# A helical minibinder for a NusB/RsmB/TIM44 domain-containing protein

The target was a NusB/RsmB/TIM44 domain-containing protein from Alphaproteobacteria.

Target sequence: MKKGKIHSKSLSRYLAVQAIFNQSFGFDQKQIEKEFVTQNDFKFHIDSDFDFDKKTFDKVFFKKIFNNVFEKEDFICGLISNHLQKNWTFKRLPKVLQALLRVAISEMITYPKTSMGIIITEYLMLAESFNIEKENNFINAILDKIHQKLEIHE

Starting binder sequence: MARRRRRRRFYRRLARRLRRLIRRLRGGELTVEEAREEFRRQLEIAERIAREGGVDLANAPALLEFLLLLFYFSIVIMIVEREERRRRRR

Structure prediction before any mutation:
């Protein structure tokens, strides 16, 4: 019986949001990707007191949703901006919320077969982990609207 | 120059604090609830840094170390929380 296993894609989503957040400080995209993908190479010398093996995350899934944020940047940013309330600007949102939305939409584009139920469940769990669960109604509403928009353009 | 040296020392202090928090959490000296509250505080600091100007070359390594440790701390919290749930089911 399998007990307590971290789902590899859930960890990949977690890491992708973290990676986008880190990159938003002005770090190089390729540098950030490398730091998160390589097992031994947090190049900034985080002493590895790790008891877990990072090989448990889905590296292919991580790389695809992380890089698609940048490859589809204008499209993703346009989707978010078109679904914000009047007088809201995306850049004024907390950086971690910006990262969460960008990654969630990147996943919808990259893996359109993933159900909306999975998307909402996973990214609201991340919102709790990142201390932005007060934004859950907003996150749910904007991701649902964008998902509907993407289904129409299939 | 003095501002850049103060920023670098500040980022290094944050990194040292995170390393201590991680050790205490892994050692059972910090509950998951306490760790989440500490993560919230450190994430708020990171958000302020992002709004105030982000990276410069002189401070890039120290800042990145803090950011990587911050999210490493969040990973350790997730692992410990999962282990606690597993023990409760047994």
């Amino acid at each position: 019986m399998k007990k307590g296993k971290i789902h590899s894609k859930s960890l990949s989503r977690y890491l992708a949001v973290q990676a986008i957040f880190n990159q938003s400080f002005g770090f190089d995209q390729k540098q950030i990707e490398k730091e998160f993908v390589t097992q031994n190479d947090f190049k900034f010398h985080i002493d590895s007191d790790f008891d877990f093996d990072k090989k448990t995350f889905d590296k292919v899934f991580f790389k695809k949703i992380f890089n698609n944020v940048f490859e589809k940047e204008d499209f993703i940013c346009g989707l978010i901006s078109n679904h914000l309330q009047k007088n809201w600007t995306f850049k004024r949102l907390p950086k971690v919320l910006q990262a969460l939305l960008r990654v969630a939409i990147s996943e919808m584009i990259t893996y359109p077969k993933t159900s909306m139920g999975i998307i909402i469940t996973e990214y609201l769990m991340l919102a709790e982990s990142f201390n932005i669960e007060k934004e859950n109604n907003f996150i749910n509403a904007i991701l649902d609207k964008i998902h509907q928009k993407l289904e129409i353009h299939e | 120059m003095a501002r850049r040296r103060r920023r670098r020392r500040f980022y290094r202090r944050l990194a040292r604090r995170l390393r201590r928090l991680i050790r205490r959490l892994r050692g059972g000296e910090l509950t998951v609830e306490e760790a989440r509250e500490e993560f919230r505080r450190q994430l708020e600091i990171a958000e302020r840094i992002a709004r105030e100007g982000g990276v410069d070359l002189a401070n890039a390594p120290a800042l990145l170390e803090f950011l990587l440790l911050l999210f490493y701390f969040s990973i350790v919290i997730m692992i410990v929380e999962r282990e606690e749930r597993r023990r409760r089911r047994r």

All structures and effects on affinity described here were computed, and none was measured in an experiment.

## The interface rim and binder position 47

The first variant, R26D/R82E, was expected to leave affinity about the same as in the starting design, which remained the baseline. Both binder arginines had only grazed the target. Asp26 now rested against target Phe50 and Glu82 against target Gly4, suggesting that these peripheral sites could tolerate a reversal of charge.

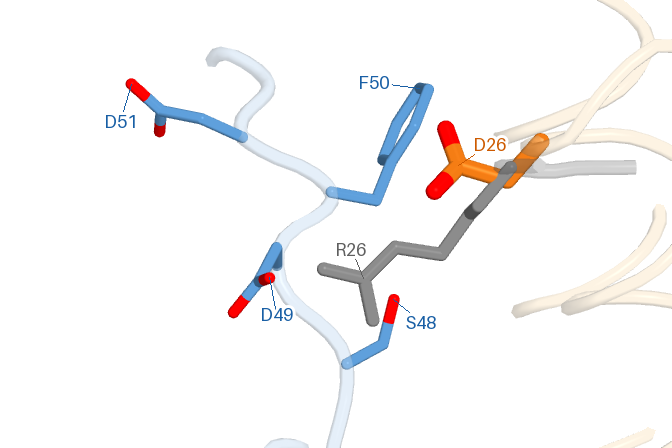
R26D beside target Asp49 and Phe50, with the old side chain gray, the new one orange and target residues blue. The close-ups each come from a single predicted structure, whose polar contacts are dashed; the text counts only contacts that most of the models share.

L43I/E47F/L64I was expected to reduce affinity sharply. In the baseline, binder Leu43 and Leu64 lay against target Phe21 and Phe27, respectively, while Glu47 hydrogen-bonded to the backbone of target Lys95 and Val96. Phenylalanine cannot form those bonds, but the variant yielded no reliable bound structure, so the cause remained uncertain.

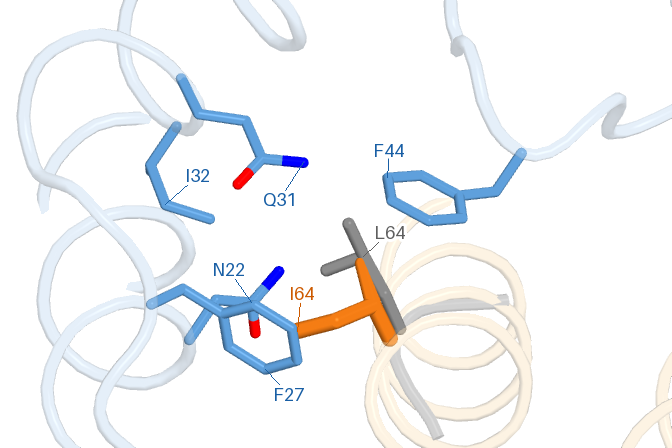
L64I, overlaid on the baseline pose, near target Asn22, Phe27 and Phe44.

A large reduction in affinity was also expected for E47A/R82E. Binder Ala47 lost the glutamate's backbone bonds and its packing against target Pro94 and Lys95, while Glu82 gained a hydrogen bond to the backbone of target Gly4. Because R82E had been tolerated in the first variant, removal of the carboxylate at 47 was the likelier cause.

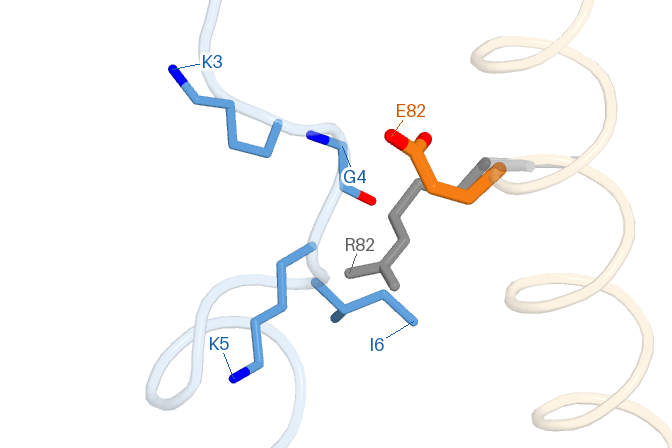
R82E next to target Lys3, Gly4, Lys5 and Ile6.

R40M/R86P was expected to reduce affinity. Binder Met40 packed against target Asn131, which the arginine had only brushed, but Pro86 gave up the contact with target Lys3. Proline lacks the amide hydrogen needed within a helix and may have disturbed the end of the binder's third helix.

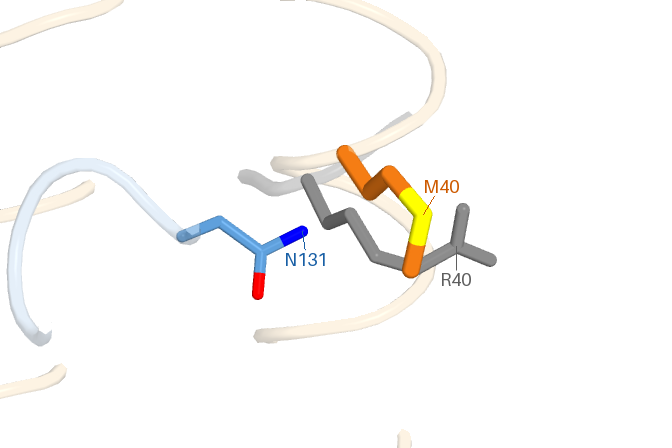
R40M beside target Asn131.

For E47M/L64S/L68V, the expected reduction in affinity was large. Binder Met47 lay against target Phe21 instead of bonding to the backbone at Lys95 and Val96. Ser64 still touched target Phe27, and Val68 exchanged target Phe36 and Phe44 for Phe42. Both the missing carboxylate and the smaller nonpolar surface could have contributed.

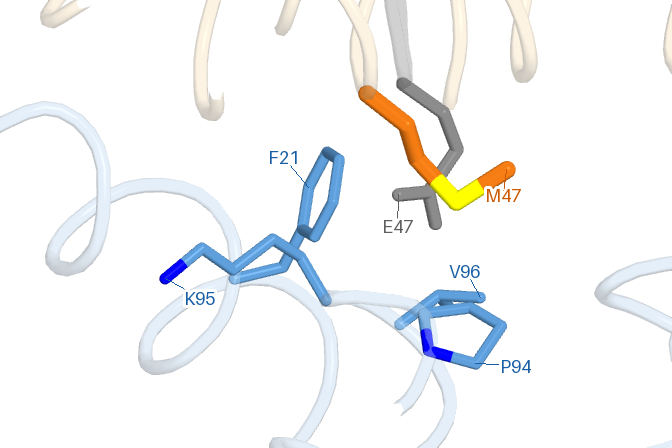
E47M among target Phe21, Pro94, Lys95 and Val96.

## Contacts around target Tyr14 and Phe25

E65K/S74I was expected to lower affinity. Binder Glu65 had been marginal to the interface, and Lys65 found no lasting contact. Ser74 had hydrogen-bonded to target Tyr14, whereas Ile74 leaned against target Ser129. A small hydroxyl-bearing side chain probably suited the neighboring phenol better than a branched hydrocarbon did.

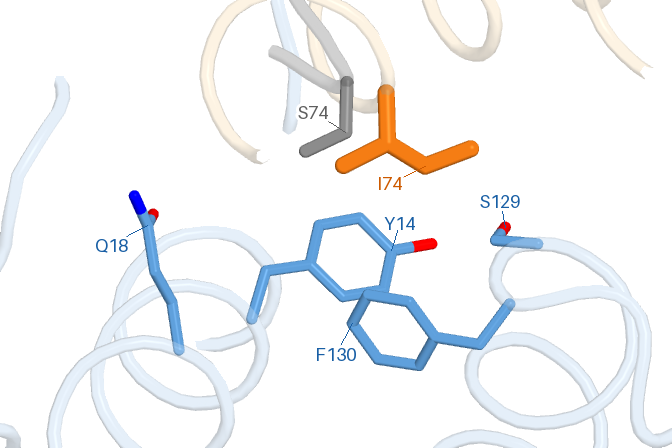
S74I near target Tyr14, Gln18, Ser129 and Phe130.

With G54I/R86Y, little change in affinity was expected, and the baseline was kept. Binder Ile54 made no persistent contact, while Tyr86 preserved the packing against target Lys3. Hydrogen bonds from binder Val55 and Arg36 to the backbone of target Phe25 and Glu128, respectively, disappeared, so neither seemed indispensable.

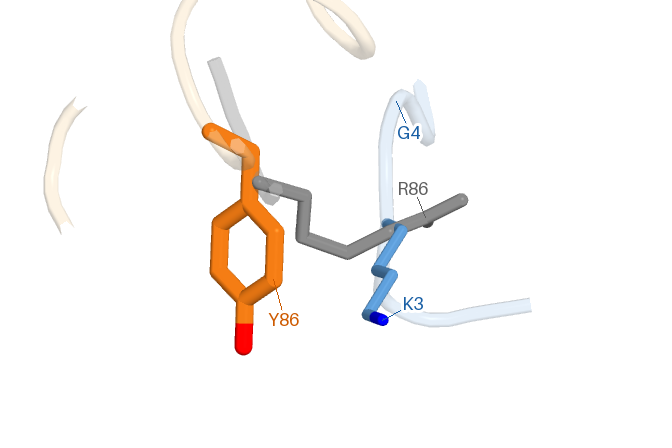
R86Y alongside target Lys3 and Gly4.

A50M/R82F was expected to reduce affinity. Binder Ala50 had sat against target Phe25 and Lys95, and the longer methionine also reached Phe21 and Ser24. Phe82 rested on target Gly4. The added contacts did not explain the outcome, although methionine may have crowded a site that alanine fitted.

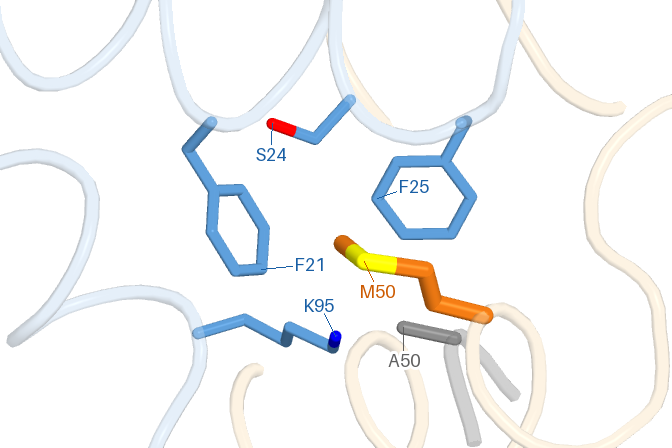
A50M among target Phe21, Ser24, Phe25 and Lys95.

## The Glu128 edge and the binder's third helix

Reduced affinity was expected for R36Y/R82H. Binder Arg36 had packed against target Glu128 and hydrogen-bonded to its backbone, whereas neither Tyr36 nor His82 held a contact. Since Arg82 had scarcely engaged the target, the loss of a long, positive side chain beside an acidic residue was the more plausible explanation.

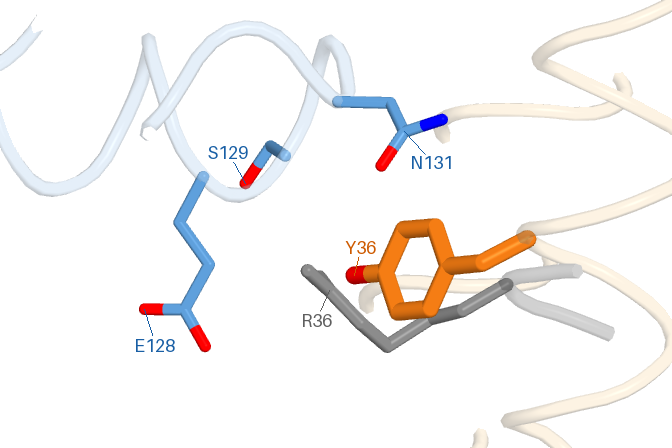
R36Y near target Glu128, Ser129 and Asn131.

R36T/L64A/R86Q was likewise expected to reduce affinity. Binder Thr36 no longer reached target Glu128, and Gln86 lost target Lys3. Ala64 still met target Phe27, though with less surface than leucine, and binder Leu68 lost its contact with target Phe36. The penalty could not be assigned to any single change.

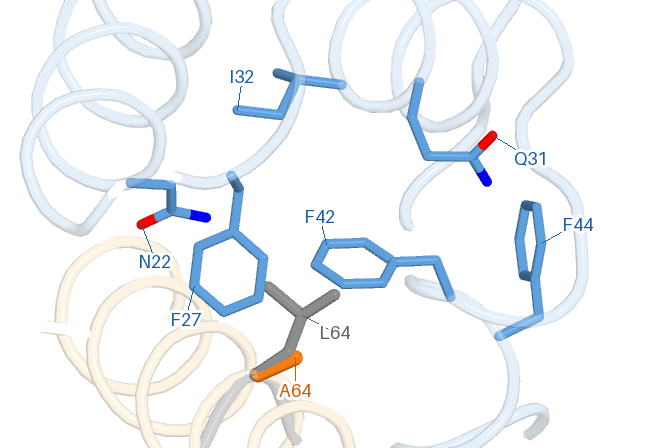
L64A near target Asn22, Phe27, Phe42 and Phe44.

P61I/L67K/Y72V was expected to reduce affinity greatly, and no dependable pose emerged. In the baseline, binder Pro61 had no stable contact, Leu67 lay against target Asn22 and Phe25, and Tyr72 covered target Ile46 and Phe50. Placing a charge beside one aromatic ring while withdrawing cover from another was probably costly.

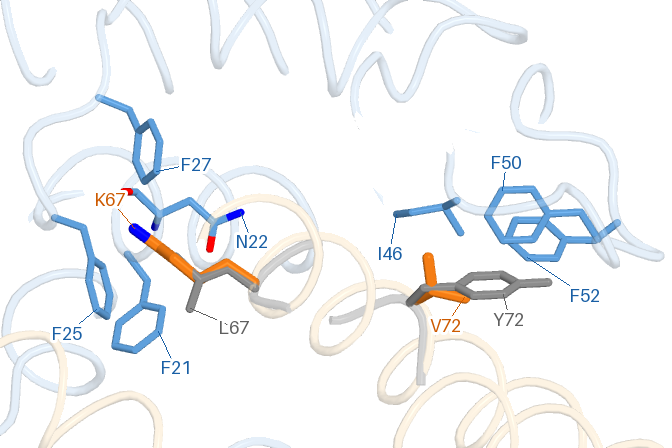
Y72V and L67K, overlaid on the baseline pose, with target Asn22, Phe25, Ile46 and Phe50.

## Binder position 50 and the adjoining loop

A50N/L69Y was expected to enhance affinity and became the baseline. Binder Asn50 kept alanine's contacts with target Phe25 and Lys95 and added a hydrogen bond to Ser24. At binder position 69, leucine's contact with target Ile46 gave way to tyrosine packing against and hydrogen-bonding to His45. Each change thus combined packing with a polar partner, and either could have supplied the gain.

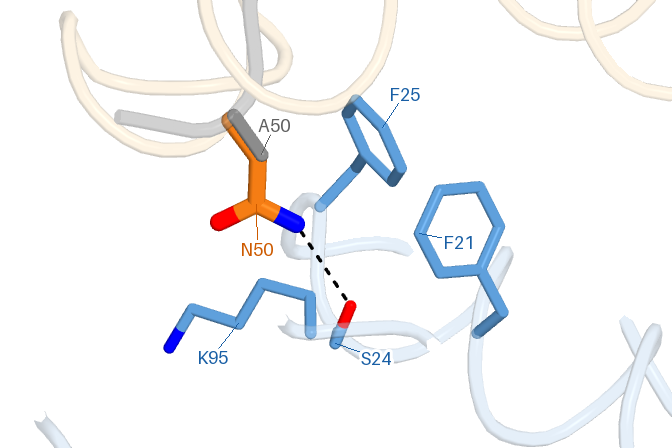
A50N among target Phe21, Ser24, Phe25 and Lys95.

Against this new baseline, R26H/N50W/G54L was expected to reduce affinity substantially. Binder Trp50 still touched target Phe25 and Lys95 but lost the bond to Ser24, while His26 and Leu54 made little or no contact. In the binder's loop, Val55 let go of target Phe25, Gly26 and Phe27, and Leu57 took over the latter two. Added bulk at 50 or 54 may have displaced the loop.

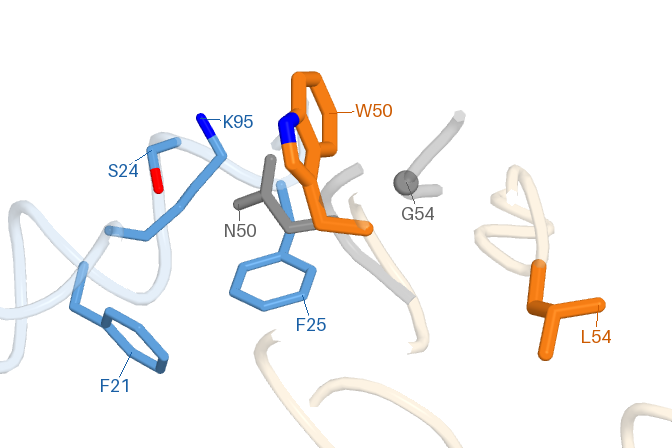
N50W and G54L near target Phe21, Ser24, Phe25 and Lys95.

## Binder position 36 and target Glu133

R36K/R82Q was expected to leave affinity essentially unchanged and was not carried forward. In the current baseline, binder Arg36 hydrogen-bonded to target Glu128 and Asn131 and formed a salt bridge with Glu133, while Arg82 touched target Ile6. Neither replacement kept a stable contact. Lysine's positive charge near the acidic patch may have been enough without those particular bonds.

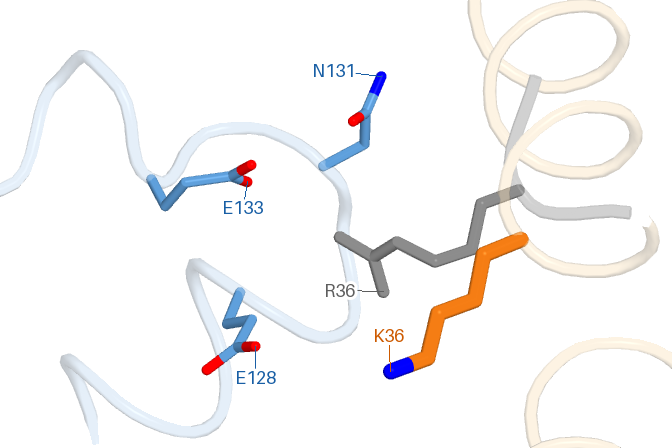
R36K near target Glu128, Asn131 and Glu133.

For R36H/L63Y, a steep reduction in affinity was expected, and the complex could not be modelled reliably. Histidine at binder position 36 was shorter than arginine or lysine and likely uncharged. Tyrosine may also have been too large at 63, where leucine had fitted against target Phe25 and Phe27. The two effects could not be separated.

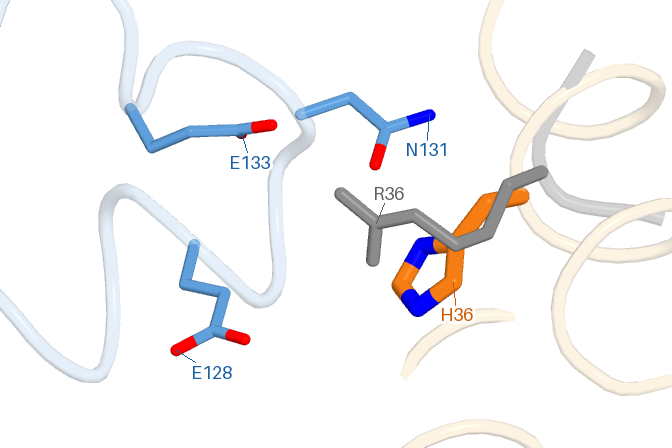
R36H with target Glu128, Asn131 and Glu133.

## Binder positions 39, 47 and 68

F39Y/E47D/L68D was expected to enhance affinity, and all three changes entered the baseline. Binder Tyr39 retained the contact with target Phe130 and extended to Asn131. Asp47, though shorter than glutamate, still bonded to the backbone of target Lys95, and binder Arg51 gained bonds to the backbone of target Lys91 and Leu93. Asp68 touched target Phe42 where leucine had met Phe36, a contact that did little to explain the gain. No change could be credited alone.

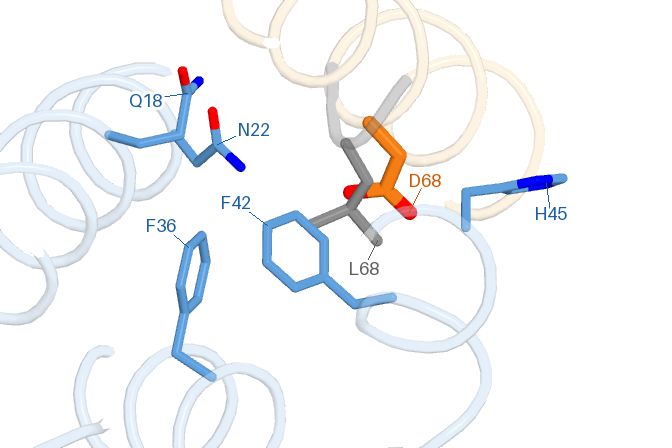
L68D among target Gln18, Asn22, Phe36, Phe42 and His45.

Y39I/D47Y was expected to reduce affinity markedly, so the baseline stood. Binder Ile39 lost target Phe130, and Tyr47 packed against target Phe21, Pro94 and Lys95 without the backbone bond. The binder shifted, and its Arg36 parted from target Asn131 and Glu133. New hydrogen bonds from binder Asp68 to target Gln18 and Asn22 apparently did not compensate.

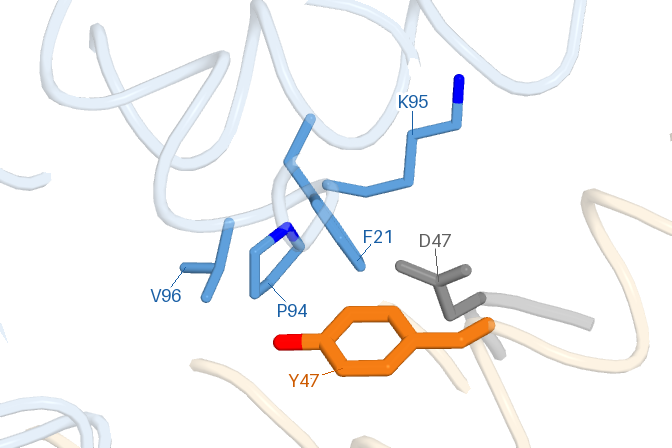
D47Y among target Phe21, Pro94, Lys95 and Val96.

## The assembled interface

The best design carried F39Y/E47D/A50N/L68D/L69Y. It had a confidently modelled interface and was expected to have much higher affinity than the starting design.

Final binder sequence: MARRRRRRRFYRRLARRLRRLIRRLRGGELTVEEAREEYRRQLEIADRINREGGVDLANAPALLEFLDYLFYFSIVIMIVEREERRRRRR

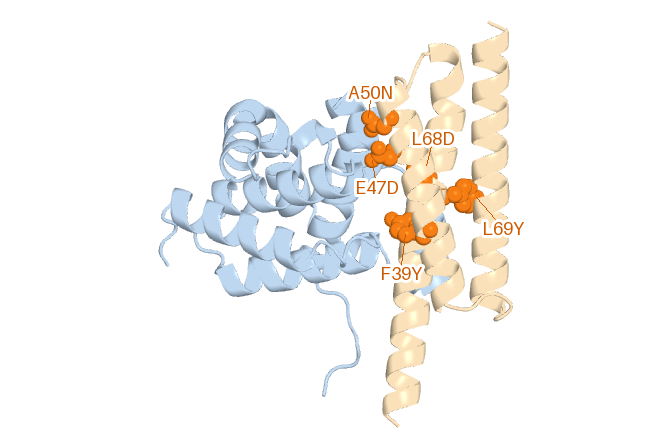
The final complex, with the target pale blue, the binder pale orange and side chains that differ from the start shown as orange spheres.

The predictions favored nonpolar cover over the target's aromatic surface. Binder Ala46 met target Phe21, and Ile49, Val55, Leu63, Leu64 and Leu67 enclosed target Phe25 and Phe27. Binder Phe71, Tyr72, Ile75, Met78 and Ile79 covered the region around target Tyr14 and Phe50, while an aromatic ring at 39 met target Phe130. Many of these positions were never varied, so their importance was inferred from contacts alone.

Around this core, the predictions favored specific polar partners. The most consistent was a carboxylate at binder position 47, facing the backbone of target Lys95. Others were a compact asparagine at 50 for target Ser24, serine at 74 for target Tyr14, and arginine or lysine at 36 near target Glu128 and Glu133. Binder Asp68 and Tyr69 arrived in improved variants, but their roles were less clear, and Tyr69 was not among the final interface contacts.

Because changes always came in groups, the warnings are also inferences. The predictions argued against nonpolar or aromatic residues at binder position 47, bulk at 50, loss of positive charge at 36, and replacement of the leucines facing target Phe25 and Phe27. Changes at peripheral positions 26, 82 and 86 brought no expected gain in affinity.